A glutamate on a strand of the DUF1257 domain-containing protein from unclassified Synechococcus lay between the heavy and light chains of an antibody Fv, forming salt bridges with arginines from both. Variants of this Fv were ranked one swap at a time, each against the current lead. All structures were modelled, and every statement about binding is a prediction drawn from those models rather than a measurement.

Target sequence: MSHLSILPTVFTDLECLVQALCDEGFSVERSTVLQGFADDSHAVDVLAFQGSAMPLGWTQREDGTIVVHGDIQRISRQPGLEQRLQRVTRRYALLHAMNEVRLGGMGSAELILQTN

Starting Fv: VH: EVQLVESGGGLVQPGGSLRLSCAASGFTFSDYSMNWVRQAPGKGLEWVGEIRSKPLNYTTHYAESVKGRFTISRDDSKNSLYLQMNSLKTEDTAVYYCARNPRRIYTFDGILDDDDPWGQGTTVTVSS VL: DIVMTQTPLSLSVTPGQPASISCKSSQSRLLKSFDYRINWVLQKPGQSPQRLIYEASNRDSGVPDRFSGSGSGTDFTLKISRVEAEDVGVYYCMQSLPPSTFGQGTKLEIK

The predicted pose of the binder on its target:
């Protein structure tokens, strides 16, 4: 039987992560439980799911880093999930970069949006 | 309109079994997690357990006071929630309510958010 | 299990005056925001419970705007800006992270 694993991510902004997940078609619950097999469960800040795919969870640690919780063996069996998670990472990077430009007071965010 | 109607309550002896039902209407039942909550005579509310929706794999959670004795199940084709109560004790005497969990879910189209109705309750009395 | 502690347990209020109910959580949290799981529930005399507030501060549909919820972390508050006779009943705070737990309840009476 597999267990929930906890793995590092490059994410540091929960709100950007939630937006990226939603933009890529996931449904998101906040501050909930990711249920694994039997009594294996993790409290998570963000739970994401899509259709019948295995849910994934994220928690933000006190140092600001975000870790992912998931059943790695079951995740590897879900076709297309890895590609969707890669799209989430790219979407996150875009959203995070746009927020950094906006917070810095720079008008260059409009130039970035124009190339889309 | 959303409605939840509990049934199956009654008088049962300690050590006995009873099965409660909750009939749901007015919403897409399969999309929602569901709860059982009870209230002993003259007491406050006590959560009994939950069963998650199909996208969350129908997982269940129970209060420690009922774990191992009670089983929550659902039949999405019948829009029905069930509570199987075994090894009943006098402290299980209560009005039992079914309640829908909030579907506060963030999606591309925004936040899905609904009222959380409760049923009218069904009374279980465990007495010799 | 997370214990939710309400104060006061009984409250007698002159109509038109404000009321405030405190709810404190025993939880030791790994989560950034526990407020997503905080609800306030009212049980009027002879009625089934009804939710008033979800996610600590959001009013349910049809709940008058004199009700407001606030708080974060472990401390949460329900306020009624002007109590009316129809507000009598027992108010429960509740956290919905399994296993879910209710506070003891606060009985609100009109003086």
């Amino acid at each position: 039987m597999s267990h929930l694993s906890i793995l590092p991510t490059v994410f540091t902004d929960l709100e950007c992560l939630v937006q990226a997940l939603c933009d890529e078609g996931f449904s998101v619950e906040r501050s909930t439980v990711l249920q694994g097999f039997a009594d294996d469960s993790h409290a998570v800040d963000v739970l994401a799911f899509q259709g019948s795919a295995m849910p994934l969870g994220w928690t933000q640690r006190e140092d600001g880093t975000i870790v992912v919780h998931g059943d790695i063996q079951r995740i590897s069996r879900q076709p297309g999930l890895e590609q969707r998670l890669q799209r989430v990472t790219r979407r996150y990077a875009l959203l995070h970069a746009m927020n950094e430009v906006r917070l810095g007071g720079m008008g260059s965010a409009e130039l970035i949006l124009q190339t889309n | 309109e959303v409605q939840l109607v509990e049934s199956g309550g009654g008088l049962v002896q300690p050590g006995g079994s009873l099965r409660l039902s909750c009939a749901a209407s007015g919403f897409t039942f399969s999309d929602y997690s569901m709860n059982w909550v009870r209230q002993a005579p003259g007491k406050g509310l006590e959560w009994v357990g939950e069963i998650r929706s199909k996208p969350l794999n129908y997982t269940t959670h129970y209060a420690e006071s009922v774990k191992g004795r009670f089983t929550i199940s659902r039949d999405d084709s019948k829009n029905s929630l069930y509570l199987q109560m075994n090894s009943l004790k006098t402290e299980d005497t209560a009005v039992y309510y079914c309640a829908r969990n909030p579907r506060r879910i963030y999606t591309f189209d925004g936040i899905l958010d609904d009222d959380d109705p409760w049923g009218q309750g069904t009374t279980v009395t465990v007495s010799s | 299990d997370i214990v939710m502690t309400q104060t006061p347990l009984s409250l007698s209020v002159t109509p038109g005056q404000p009321a405030s109910i405190s709810c404190k959580s025993s939880q030791s949290r790994l989560l950034k925001s526990f407020d997503y799981r905080i609800n306030w529930v009212l049980q009027k005399p002879g009625q089934s419970p009804q939710r008033l507030i979800y996610e600590a501060s959001n009013r349910d549909s049809g709940v008058p705007d004199r009700f407001s919820g606030s708080g974060s972390g472990t401390d949460f508050t329900l306020k009624i800006s002007r109590v009316e006779a129809e507000d009598v009943g027992v108010y429960y705070c509740m956290q919905s992270l399994p296993p879910s737990t209710f506070g003891q309840g606060t009985k609100l009476e009109i003086k």

Binder residues carry the prefix H: or L: and are numbered sequentially along each chain, while target residues have no prefix. In the starting design, which was the first lead, the glutamate E29 paired with H:R52 and L:R37. CDR-H3 ran alongside V28, CDR-H2 covered F49 and Q35, and the light chain spread from R30 and S31 across to D45.

In step 1, the swap L:Y36->F left predicted affinity about the same, and the tyrosine was kept. This CDR-L1 residue had hydrogen-bonded to R30 and rested against R30 and S31. Phenylalanine, lacking the hydroxyl, retained only the packing on R30, while H:R103 gained a salt bridge to E29. The hydroxyl appeared dispensable, although the new bridge may have offset its loss.

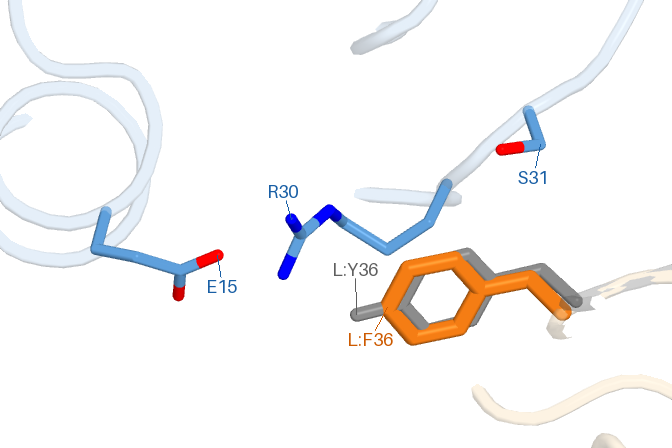
L:Y36->F is shown with E15, R30 and S31, with the old side chain in gray, the new one in orange and target residues in blue. The close-ups each come from a single predicted structure, whose polar contacts are dashed; only those that persist from model to model count as bonds in the text.

Step 2, L:K32->N, lowered predicted affinity and was dropped. The lysine, also in CDR-L1, had lain against L14 and hydrogen-bonded through its backbone to D45. Asparagine held no consistent contact, the Fv shifted on the target, and H:R52 lost its salt bridge to E29. A short polar side chain may have been unable to keep this part of the loop seated.

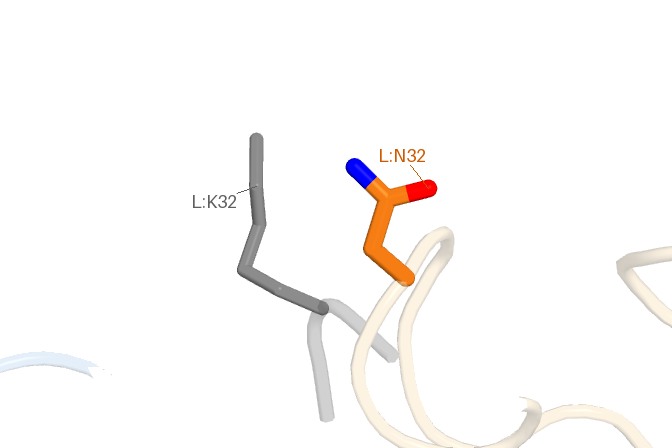
L:K32->N is shown with the old binder laid onto the new pose.

With L:Y36->L in step 3, predicted affinity was higher, and this variant became the current lead. Leucine gave up the hydrogen bond to R30 but still packed against R30 and S31, and nearby L:L31 lost its contact with S31. Since phenylalanine had brought no gain, the benefit probably came from the fit of a smaller, branched nonpolar side chain rather than from removing the hydroxyl.

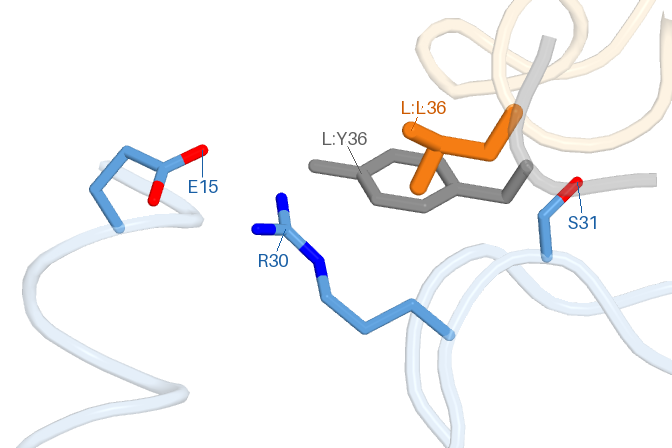
L:Y36->L is shown beside target residues E15, R30 and S31.

Step 4 introduced L:L31->W, which gave a much lower predicted affinity and was not kept. The CDR-L1 leucine had sat on the strand formed by A43, V44 and D45. Tryptophan lay instead against Q60, R61 and E62, while L:L30 moved onto S31, A43 and V44, and the backbone bond from L:K32 to D45 was lost. The indole was probably too large for the leucine's site and displaced the loop.

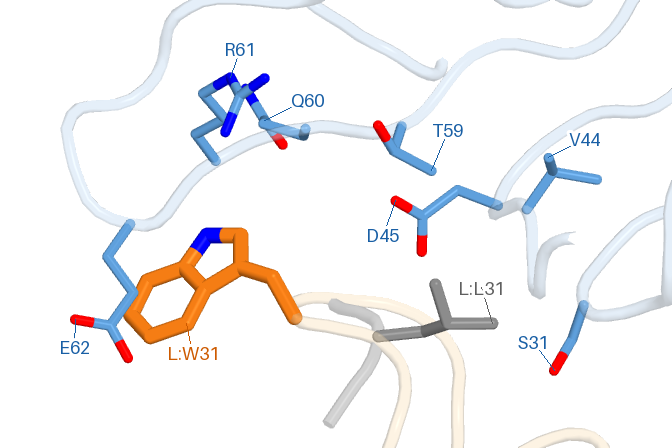
L:L31->W is shown with target residues S31, V44, D45 and T59 to E62.

The swap in step 5, H:Y106->W, made little difference to predicted affinity, so the current lead stood. In CDR-H3, the tyrosine had contacted V18, V28 and R30 and formed a main-chain hydrogen bond with the backbone of V28. Tryptophan preserved that bond and the packing on V18 and R30. Elsewhere, H:R52 gained a bond to the V33 backbone and H:I105 came away from F49.

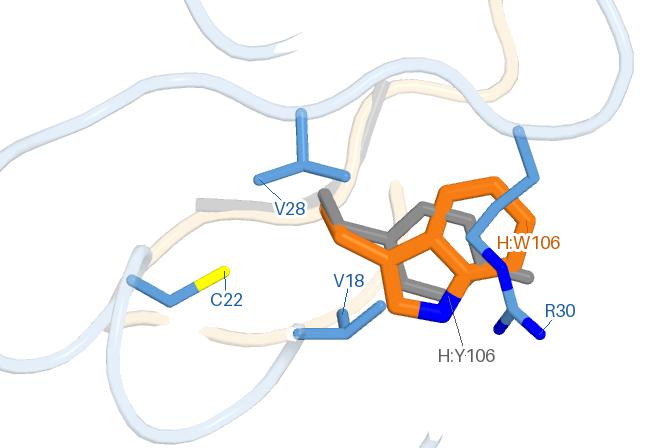
H:Y106->W is shown among target residues V18, C22, V28 and R30.

After L:L36->S in step 6, predicted affinity was lower, and leucine stayed. Serine exchanged the packing on R30 and S31 for a hydrogen bond to S31. New bonds from L:S33 to S31 and from H:R52 to the V33 backbone did not compensate, nor did renewed contact between L:L31 and S31. The position seemed to need enough nonpolar surface to lie against R30, whose side chain has a long aliphatic stem.

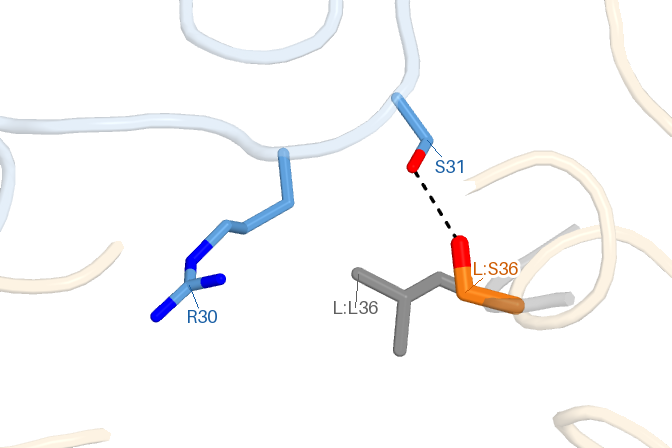
L:L36->S is shown next to target residues R30 and S31.

Step 7, L:L97->I, raised predicted affinity and was carried forward with L:L36. The CDR-L3 leucine had packed against T32 and V33, whereas isoleucine only grazed S31 and V33. In CDR-L1, L:L31 regained S31 and L:K32 settled against L14 and D45, but hydrogen bonds from L:S33 to D45 and from L:R37 to T32 disappeared. These mixed changes did not clearly explain the gain.

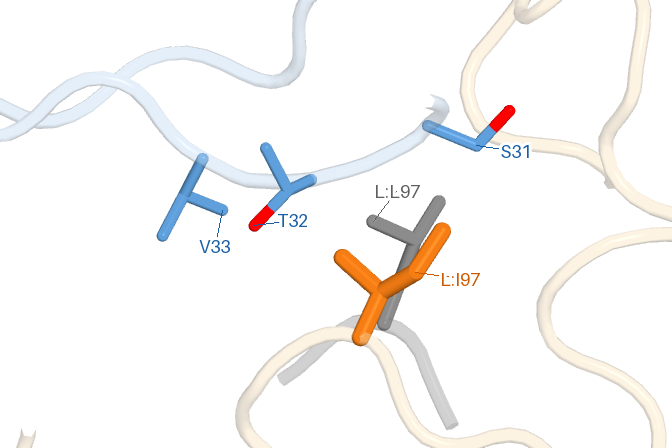
L:L97->I is shown with target residues S31, T32 and V33.

Step 8 introduced L:R37->A, and its higher predicted affinity made it the current lead. The CDR-L1 arginine had formed a salt bridge with E29, bonded to the backbone of R30 and S31, and packed against S31. Alanine merely brushed S31. H:R52 left E29 and bonded to T32 and the V33 backbone, and H:R103 also bonded to T32, while L:R29 lost contact with A43 and L:K32 with L14. Removing a bulky cation may have relieved crowding among the arginines near E29 and allowed those of the heavy chain to settle more favorably.

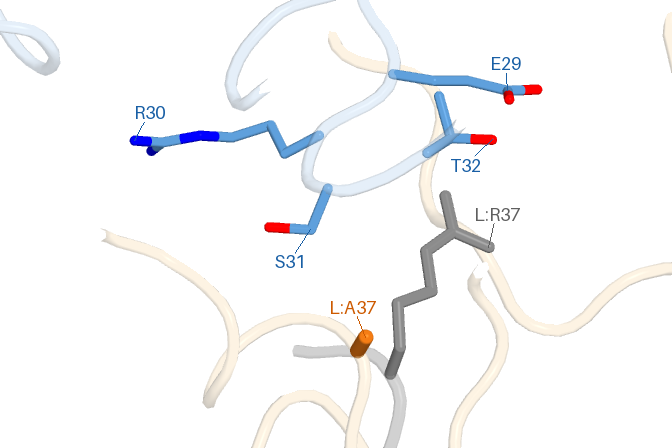
L:R37->A is shown against target residues E29, R30, S31 and T32.

With H:R103->N in step 9, predicted affinity was essentially unchanged, and the arginine remained. This CDR-H3 residue had made a salt bridge to E29 while both bonding to and packing against T32. Asparagine instead lay against E29 and hydrogen-bonded to it, which suggested that a neutral donor could serve the glutamate about as well as a positive charge.

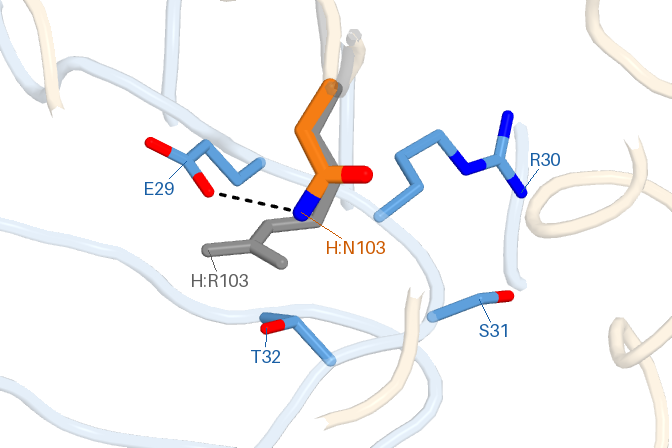
H:R103->N is shown with target residues E29, R30, S31 and T32.

In step 10, H:T107->I gave a similar predicted affinity and was not adopted. Threonine and isoleucine alike made only glancing contact from CDR-H3 with C22, F26 and S27. The side chain was probably too little buried for added hydrophobicity to matter.

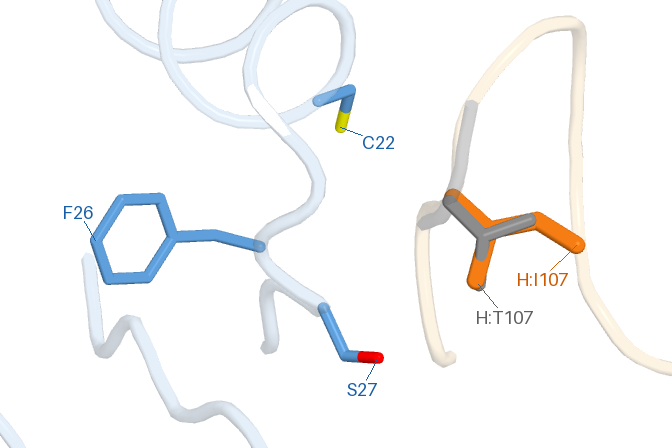
H:T107->I is shown near target residues C22, F26 and S27.

Step 11, H:Y106->R, left predicted affinity level with that of the current lead, which was retained. Arginine lost the ring's packing on V28 and R30 but reached the neighboring helix, bonding to Q19 and resting on C22. The main-chain bond with V28 persisted. H:I105 gained contact with E29 and L:K32 lost contact with Q60, so gains and losses may have roughly cancelled.

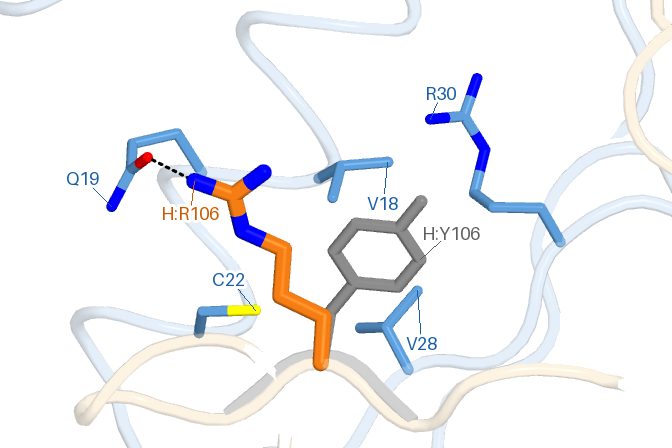
H:Y106->R is shown with target residues V18, Q19, C22, V28 and R30.

The swap L:K32->Y in step 12 had no clear effect on predicted affinity, and lysine was kept. Tyrosine maintained the backbone bond to D45 and the packing on Q60, and added contact with L14. Taken with the asparagine variant, made on an earlier lead, this suggested that a side chain long enough to pack mattered more here than a positive charge.

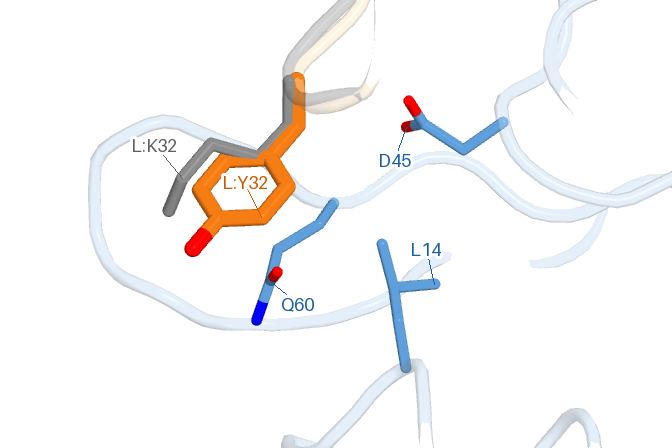
L:K32->Y is shown beside target residues L14, D45 and Q60.

After H:Y106->H in step 13, predicted affinity was comparable, and the current lead did not change. The smaller ring still lay on V28 and kept the main-chain bond, but no longer packed against R30, while L:R29 regained A43. Contact with R30 from this position therefore appeared optional.

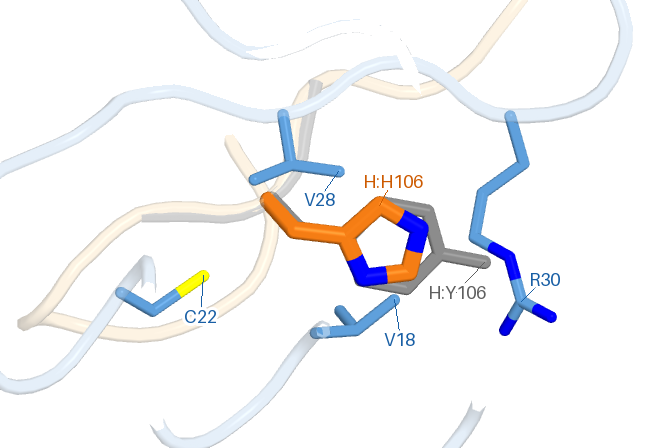
H:Y106->H is shown among target residues V18, C22, V28 and R30.

In step 14, H:Y106->K neither raised nor lowered predicted affinity appreciably, and tyrosine stayed. Like arginine, lysine traded packing on V28 and R30 for a hydrogen bond to Q19 and contact with C22, and H:I105 again met E29. The backbone bond with V28 survived in each of these variants, which plausibly explained the tolerance for such different side chains.

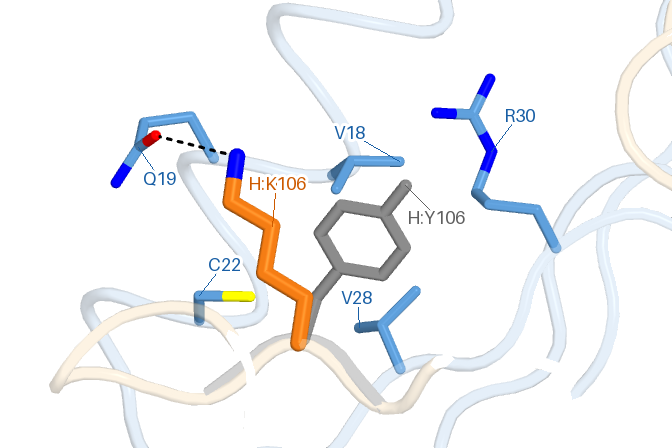
H:Y106->K is shown with target residues V18, Q19, C22, V28 and R30.

Step 15, L:R29->Q, left predicted affinity about where it was, and the arginine was retained. It had reached from CDR-L1 to form a salt bridge with E62, whereas glutamine found no lasting partner. The bridge apparently contributed little, as is common for ion pairs exposed to water.

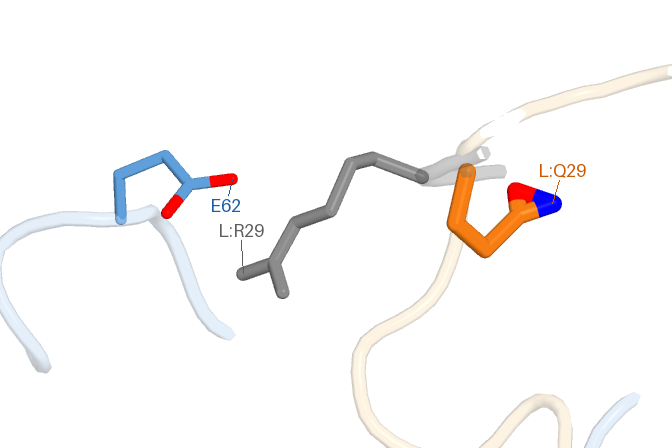
L:R29->Q is shown with target residue E62.

The best design overall was the lead from step 8, which combined L:Y36->L, L:L97->I and L:R37->A with an unchanged heavy chain. Its predicted affinity was much higher than that of the starting Fv, and its interface was modelled with confidence.

Final Fv: VH: EVQLVESGGGLVQPGGSLRLSCAASGFTFSDYSMNWVRQAPGKGLEWVGEIRSKPLNYTTHYAESVKGRFTISRDDSKNSLYLQMNSLKTEDTAVYYCARNPRRIYTFDGILDDDDPWGQGTTVTVSS VL: DIVMTQTPLSLSVTPGQPASISCKSSQSRLLKSFDLAINWVLQKPGQSPQRLIYEASNRDSGVPDRFSGSGSGTDFTLKISRVEAEDVGVYYCMQSIPPSTFGQGTKLEIK

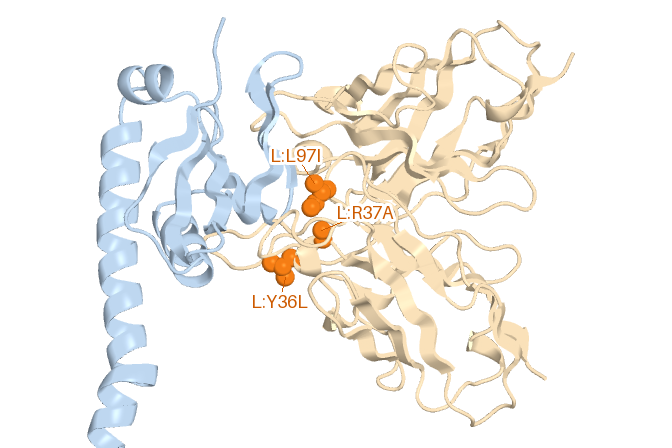
The whole final complex is shown with the target in pale blue, the binder in pale orange and the side chains that differ from the start as orange spheres.

Taken together, the predictions favored a binder that followed the target from V28 to Q35 and seated CDR-L1 on A43 to D45. In the light chain they favored modest nonpolar side chains: leucine at L:31 against that strand, leucine at L:36 against R30, isoleucine at L:97 by S31 and T32, and a small alanine at L:37. D45 was held by L:S33 and the backbone of L:32, where either lysine or tyrosine served.

In the heavy chain, the models consistently paired the backbone of H:106 with V28, accepting aromatic or long basic side chains there, and allowed a charged or neutral donor to E29 at H:103. H:R52 bonded to T32 and V33, H:P55 and H:L56 covered F49, H:T59 and H:H61 met Q35, and H:F108 lay on C22 and D23, but none of these was varied, so their preferences remained untested. The swaps at H:107 and L:29 mattered little.

The predictions disfavored a bulky tryptophan at L:31, short polar residues at L:32 and L:36, and arginine at L:37 despite its salt bridge. On this surface, predicted affinity appeared to depend more on side-chain fit and loop placement than on additional polar contacts.